Client: The target is the HTH-type transcriptional repressor YtrA from Bacillota: MIKIDNNSSKAIYEQIYDEMTRLILSKALKPDEKMPSVRELAAMIKINPNTIQKAYKSLEEDNYIYTVKGKGNFVKNADEIRSVHIKTMEEQLNSTIRSLKELGLEDEEVIRLVKNILNEGNK

The starting minibinder is: GDEEFEEFLELVEKIRERIEENREFFEAIARSENASEEIIKYFIDGGYTVKEYIIIFITFLEVKSEVNQ

Here is the predicted structure of the unmutated complex.
């Protein structure tokens, strides 16, 4: 069957990115281990190498992997990644809080919302 | 180089054969509501390298696509 729909290829590519980040943050993948090369993944998945290069570039830009010139891409230490990821989430939280205040919520109301969310997450 | 590339392709073949030999097990996982968690648990306890895990995960996505049509 001939398919021009790239949806399955993008779904696999996106699933690899999402799963890789989750496993690195949870420390399931060992730091400093070598990723498959672009050539290796391209042959396995039968996807344009440029697509895989973009995925690896995104992982590197988001600090999940690092590149050693001439040697390839490697898994980054999760403790360092966790700090950067938390800072990004703090910026998103700040933006959300500002939006809530623009809707008219007072500080106490915002605090109450956060406490409720935290209590629900603990249960 | 070319030796690493050929070794990777051999690893892909071995893992695909292993999954096919256990097809019923992987299809049962693929139908589970917790498919992603179950496949990860299966392979984390196995001590696989990053390359091996990626091959297993991609092969499992193919199985999942087939059973969820």

Consultant: Every structure and binding outcome here is a prediction, and none is a measurement.

Client: In the first trial, is the binder substitution F8Y predicted to strengthen or weaken binding?

Consultant: It is predicted to weaken it greatly. F8, in the binder's first helix, rests against target P36, E40 and M44. Tyrosine adds a hydroxyl that may be costly to bury there, though the variant cannot be placed reliably enough to tell. The starting design remains the incumbent.

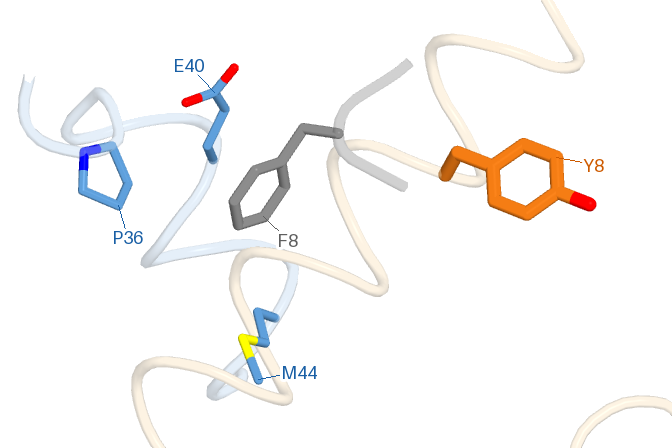
F8Y is laid onto the starting pose, with the old side chain gray, the new one orange, and target P36, E40 and M44 blue. Only one of the repeated predictions is pictured each time, with dashes for its possible hydrogen bonds; only those that persist from model to model count as bonds in the text.

Client: Would one anticipate I58F to bind less well than the incumbent?

Consultant: No, far better binding is expected. In the third helix, I58 touches target M44 and I45; phenylalanine keeps both and reaches M20. Its broad ring probably fills this hydrophobic patch better. Elsewhere, binder R16 gains a hydrogen bond to the target's M44 backbone, and binder Y53 trades target E19 and L23 for A28. I58F carries forward.

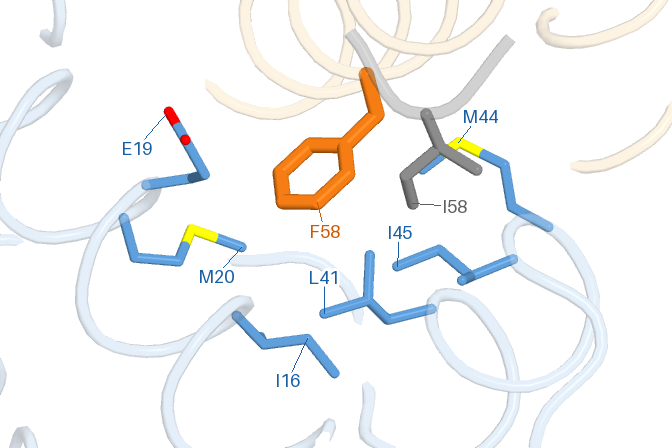
I58F is shown with target I16, E19, M20, L41, M44 and I45.

Client: Does K51W+F57Y bring about stronger binding?

Consultant: Yes, predicted binding is stronger, making this the incumbent. Both positions lie in the third helix. W51 retains target P36 but gives up lysine's contact with M35 and salt bridge to E40. Y57 still lies against target E19 and L23, and adds hydrogen bonds to E19 and R22. Those bonds may help, but neither substitution is tested alone.

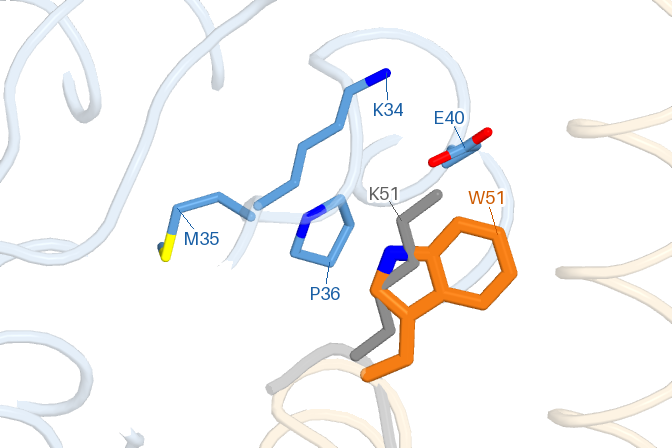
K51W is shown with target K34, M35, P36 and E40.

Client: If the incumbent acquires S36I, which way would binding move?

Consultant: Downward, by the prediction. Serine and isoleucine at this second-helix position both touch target R22, while binder I40 loses target L23. The branched side chain may disturb nearby packing without finding a new partner. The incumbent stands.

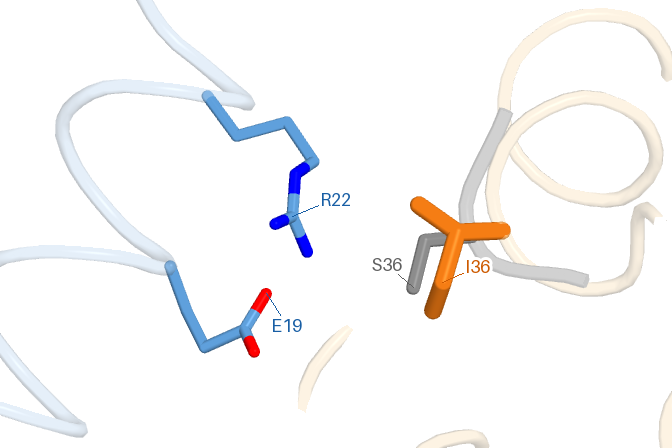
S36I appears beside target E19 and R22.

Client: Is F5E+W51A+Y53G predicted to bind more strongly?

Consultant: No, it is predicted to bind more weakly and is set aside. In the first helix, E5 exchanges phenylalanine's packing against target R39, E40 and A43 for a salt bridge to R39. In the third, A51 only grazes target K34 and P36, and G53 loses A28 and L29. Reduced packing and glycine's tendency to loosen helices could both contribute.

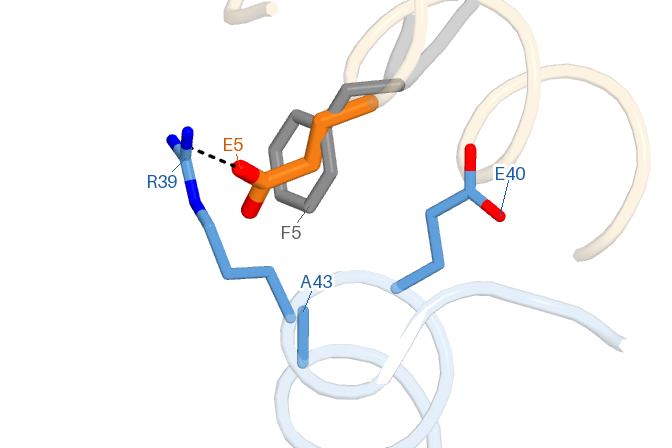
F5E is shown with target R39, E40 and A43.

Client: Would you keep S36I+F43I+Y53A or drop it?

Consultant: Keep it as the incumbent; predicted binding improves. I36 still meets target R22. I43, in the second helix, brushes target A28, where phenylalanine has no lasting contact, and A53 only skims target A28 and L29. Binder G47, in a loop, gains a backbone hydrogen bond to target K30. Smaller side chains may let that loop settle closer. Since S36I alone is unfavorable, the gain probably depends on one or both of its companions.

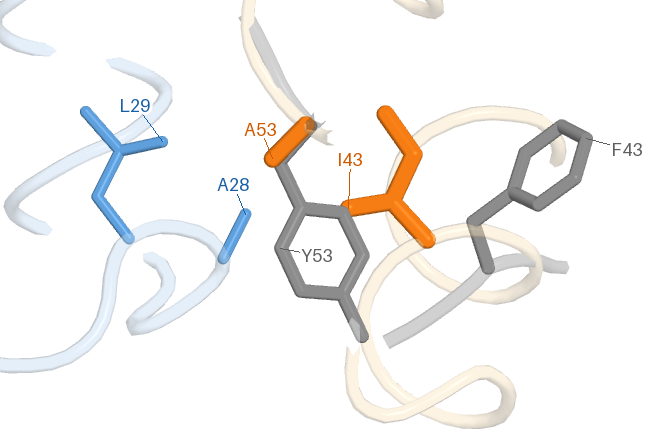
Y53A and F43I appear with target A28 and L29.

Client: Is F8Q+V12K+E62F predicted to strengthen or weaken binding?

Consultant: It is predicted to weaken it, so the incumbent stays. Q8 loses the ring's contacts with target P36, E40 and M44. K12, a turn along the helix, keeps target M44 and hydrogen-bonds to the A43 backbone. F62, in the third helix, still touches target M1 but loses the hydrogen bond to its backbone. Given F8Y, removing F8 is a plausible cause, though not an isolated one.

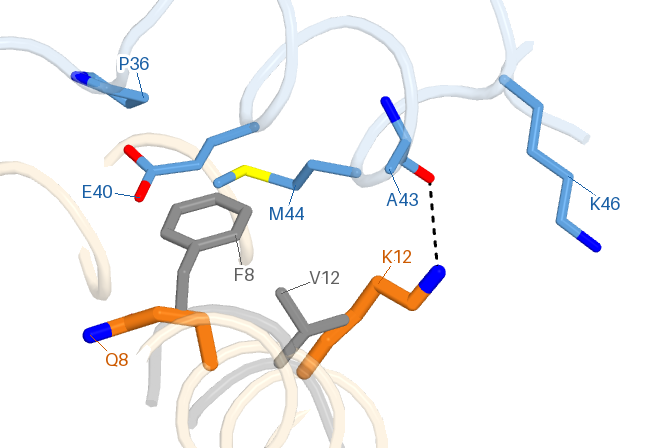
V12K and F8Q appear with target P36, E40, A43, M44 and K46.

Client: Would one anticipate F58Y to bind less well?

Consultant: No, comparable binding is expected, and F58 stays. Tyrosine keeps target M20, M44 and I45, loses I4, and hydrogen-bonds to E19. Meanwhile, binder Y57 loses its own bond to that glutamate, so the change may amount to swapping donors while preserving the ring's packing.

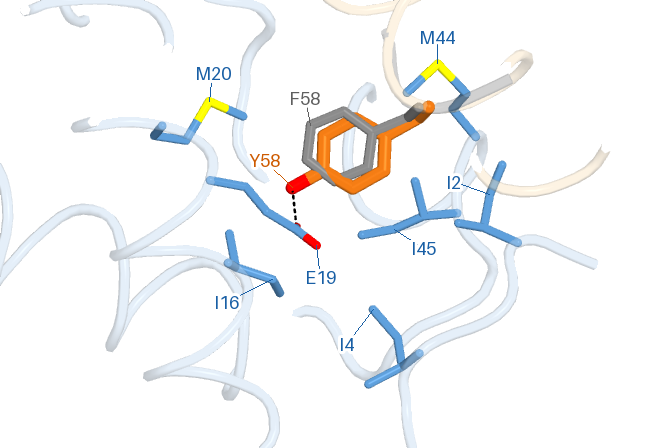
F58Y is shown with target I2, I4, I16, E19, M20, M44 and I45.

Client: Does Q69D bring about stronger binding?

Consultant: No, modelled binding is about level with the incumbent, which stays. Q69, at the binder's tail, only brushes target K3, and aspartate finds no stable partner. A charge on a probably mobile end seems to offer little.

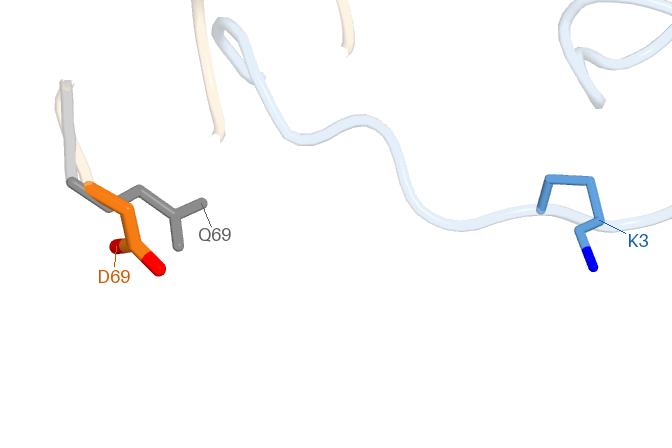
Q69D appears with target K3.

Client: If the incumbent acquires F5Q+S65T, where would binding move?

Consultant: Probably nowhere; the prediction stays flat, and neither is adopted. Q5 keeps target R39 and E40 and hydrogen-bonds to R39, but loses A43. In the third helix, T65 bonds to the backbone of target K3 and I4, where serine makes no lasting contact. Such bonds may gain little because they replace bonds to water.

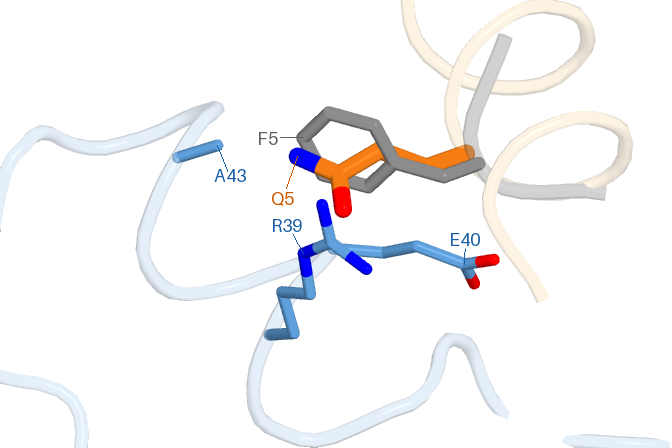
F5Q is shown with target R39, E40 and A43.

Client: Is F5R+I54W+E62I predicted to bind more strongly?

Consultant: No, it is predicted to bind far more weakly, and is dropped. I54, in the third helix, nestles among target M20, L29, M35 and P36. Tryptophan also reaches target L23 and I24, but may be too bulky to let the binder seat properly. R5 puts positive charge beside target R39, and I62 loses target M1. Binder D2's salt bridge to target R39 and binder G47's bond to target K30 also disappear. Crowding and repulsion are both plausible causes.

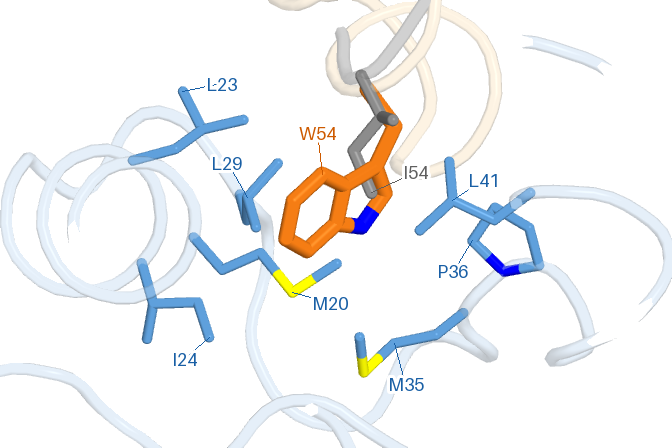
I54W is shown with target M20, L23, I24, L29, M35, P36 and L41.

Client: Would you keep V12F+R16L or drop it?

Consultant: Either way; computed binding hardly shifts, so the incumbent stays. F12 touches target M44 just as valine does, while L16, also in the first helix, loses the bond to that residue's backbone. Either both changes matter little or they offset each other.

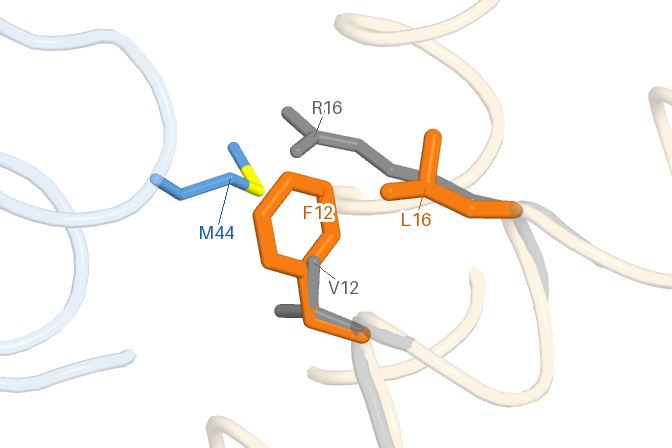
V12F and R16L appear with target M44.

Client: Is F5D+I40E+F58H predicted to strengthen or weaken binding?

Consultant: It is predicted to weaken it and is not kept. D5 forms a salt bridge with target R39, and the binder's new E40, in the second helix, forms one with target R22. However, H58 loses target I4 and M20, and binder Y57 loses its hydrogen bonds to target E19 and R22. The added charge pairs apparently fail to compensate, perhaps because the smaller, polar histidine suits the hydrophobic patch poorly.

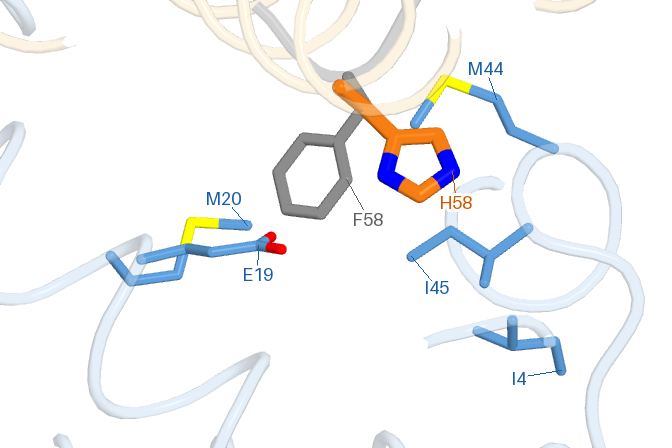
F58H is shown with target I4, E19, M20, M44 and I45.

Client: Would one anticipate F5D alone to bind less well?

Consultant: No, comparable binding is expected, and F5 stays. Aspartate loses target A43 and pairs with R39, but also sits near the target's negative E40, so attraction and repulsion may cancel. This points toward I40E, F58H or both for the preceding decline.

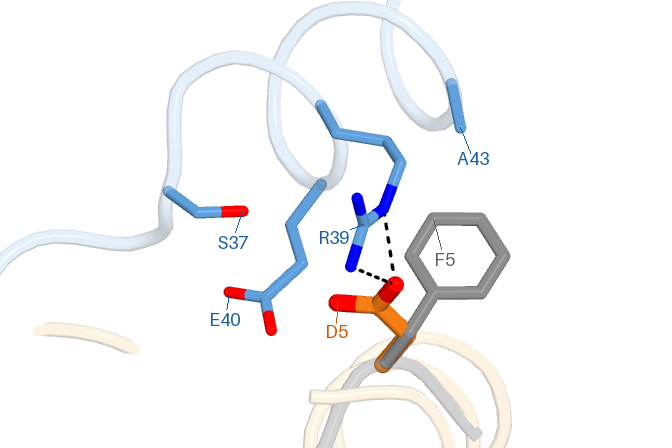
F5D is shown with target S37, R39, E40 and A43.

Client: Does L9E+R16D+E33W bring about stronger binding?

Consultant: No, predicted binding roughly matches the incumbent, which is retained. Position 9, in the first helix, only grazes target A43 with either side chain. W33, in a loop, loses a faint contact with target K123. D16 loses the bond to the target's M44 backbone, again suggesting that bond is dispensable.

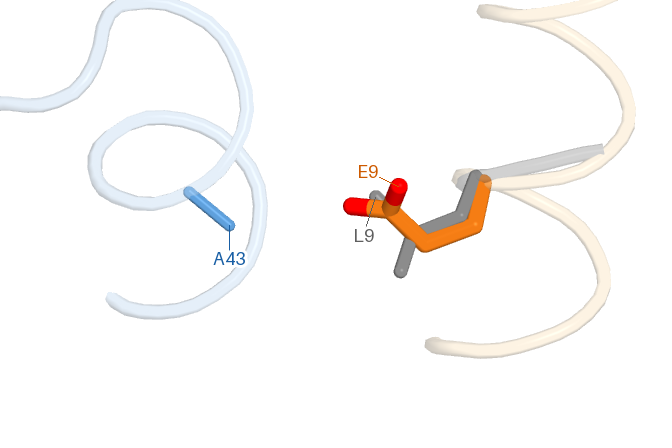
L9E appears with target A43.

Client: If the incumbent acquires F5V+V50I+F58M, which way would binding move?

Consultant: Downward, according to the prediction, so it is dropped. V5 loses target A43. I50, in the third helix, keeps the backbone bond to target E33 but trades K30 and V75 for K34. M58 holds target M20 and M44 and gains I2, but loses I4 and I45. Flexible methionine may fill the patch less well than a ring, though the other substitutions could share the blame.

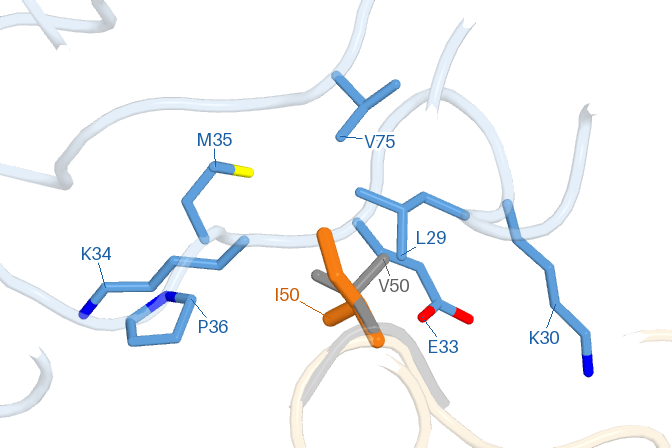
V50I is shown with target L29, K30, E33, K34, M35, P36 and V75.

Client: Which design ranks best overall?

Consultant: The one carrying S36I+F43I+K51W+Y53A+F57Y+I58F, predicted to bind far better than the start: GDEEFEEFLELVEKIRERIEENREFFEAIARSENAIEEIIKYIIDGGYTVWEAIIIYFTFLEVKSEVNQ

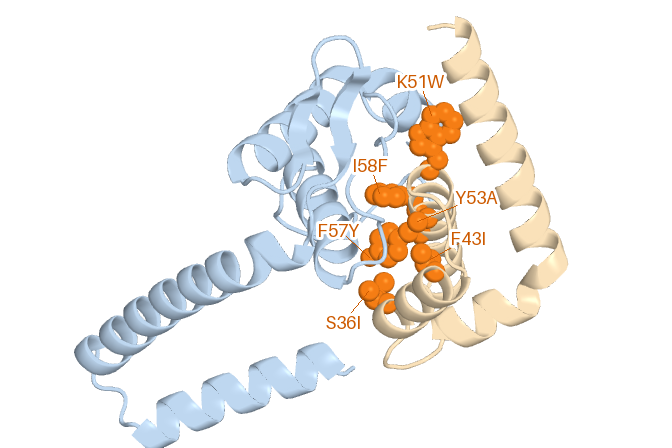
The final complex shows the target in pale blue and the binder in pale orange, with side chains that differ from the start as orange spheres.

Client: What does this target want from a binder?

Consultant: The predictions favor well-fitted hydrophobic side chains over target M20, L29, M35, P36, M44 and I45. The clearest preference is a large aromatic ring at binder position 58, either phenylalanine or tyrosine. Position 8 favors phenylalanine without the hydroxyl. Binder V50 and I54 appear well sized, although their replacements come only in combinations.

Around that core, they favor binder W51 together with Y57, which bonds to target E19 and R22, and the smaller I43 and A53 in combination with I36. Binder positions 9, 16, 33 and 69 look tolerant, and position 5 accepts aspartate or glutamine.

They argue against polar groups at position 8 and S36I alone. Less certainly, they disfavor tryptophan at 54, histidine or methionine at 58, and positive charge beside target R39. Extra salt bridges and hydrogen bonds do not reliably improve predicted binding, especially when hydrophobic packing is given up for them.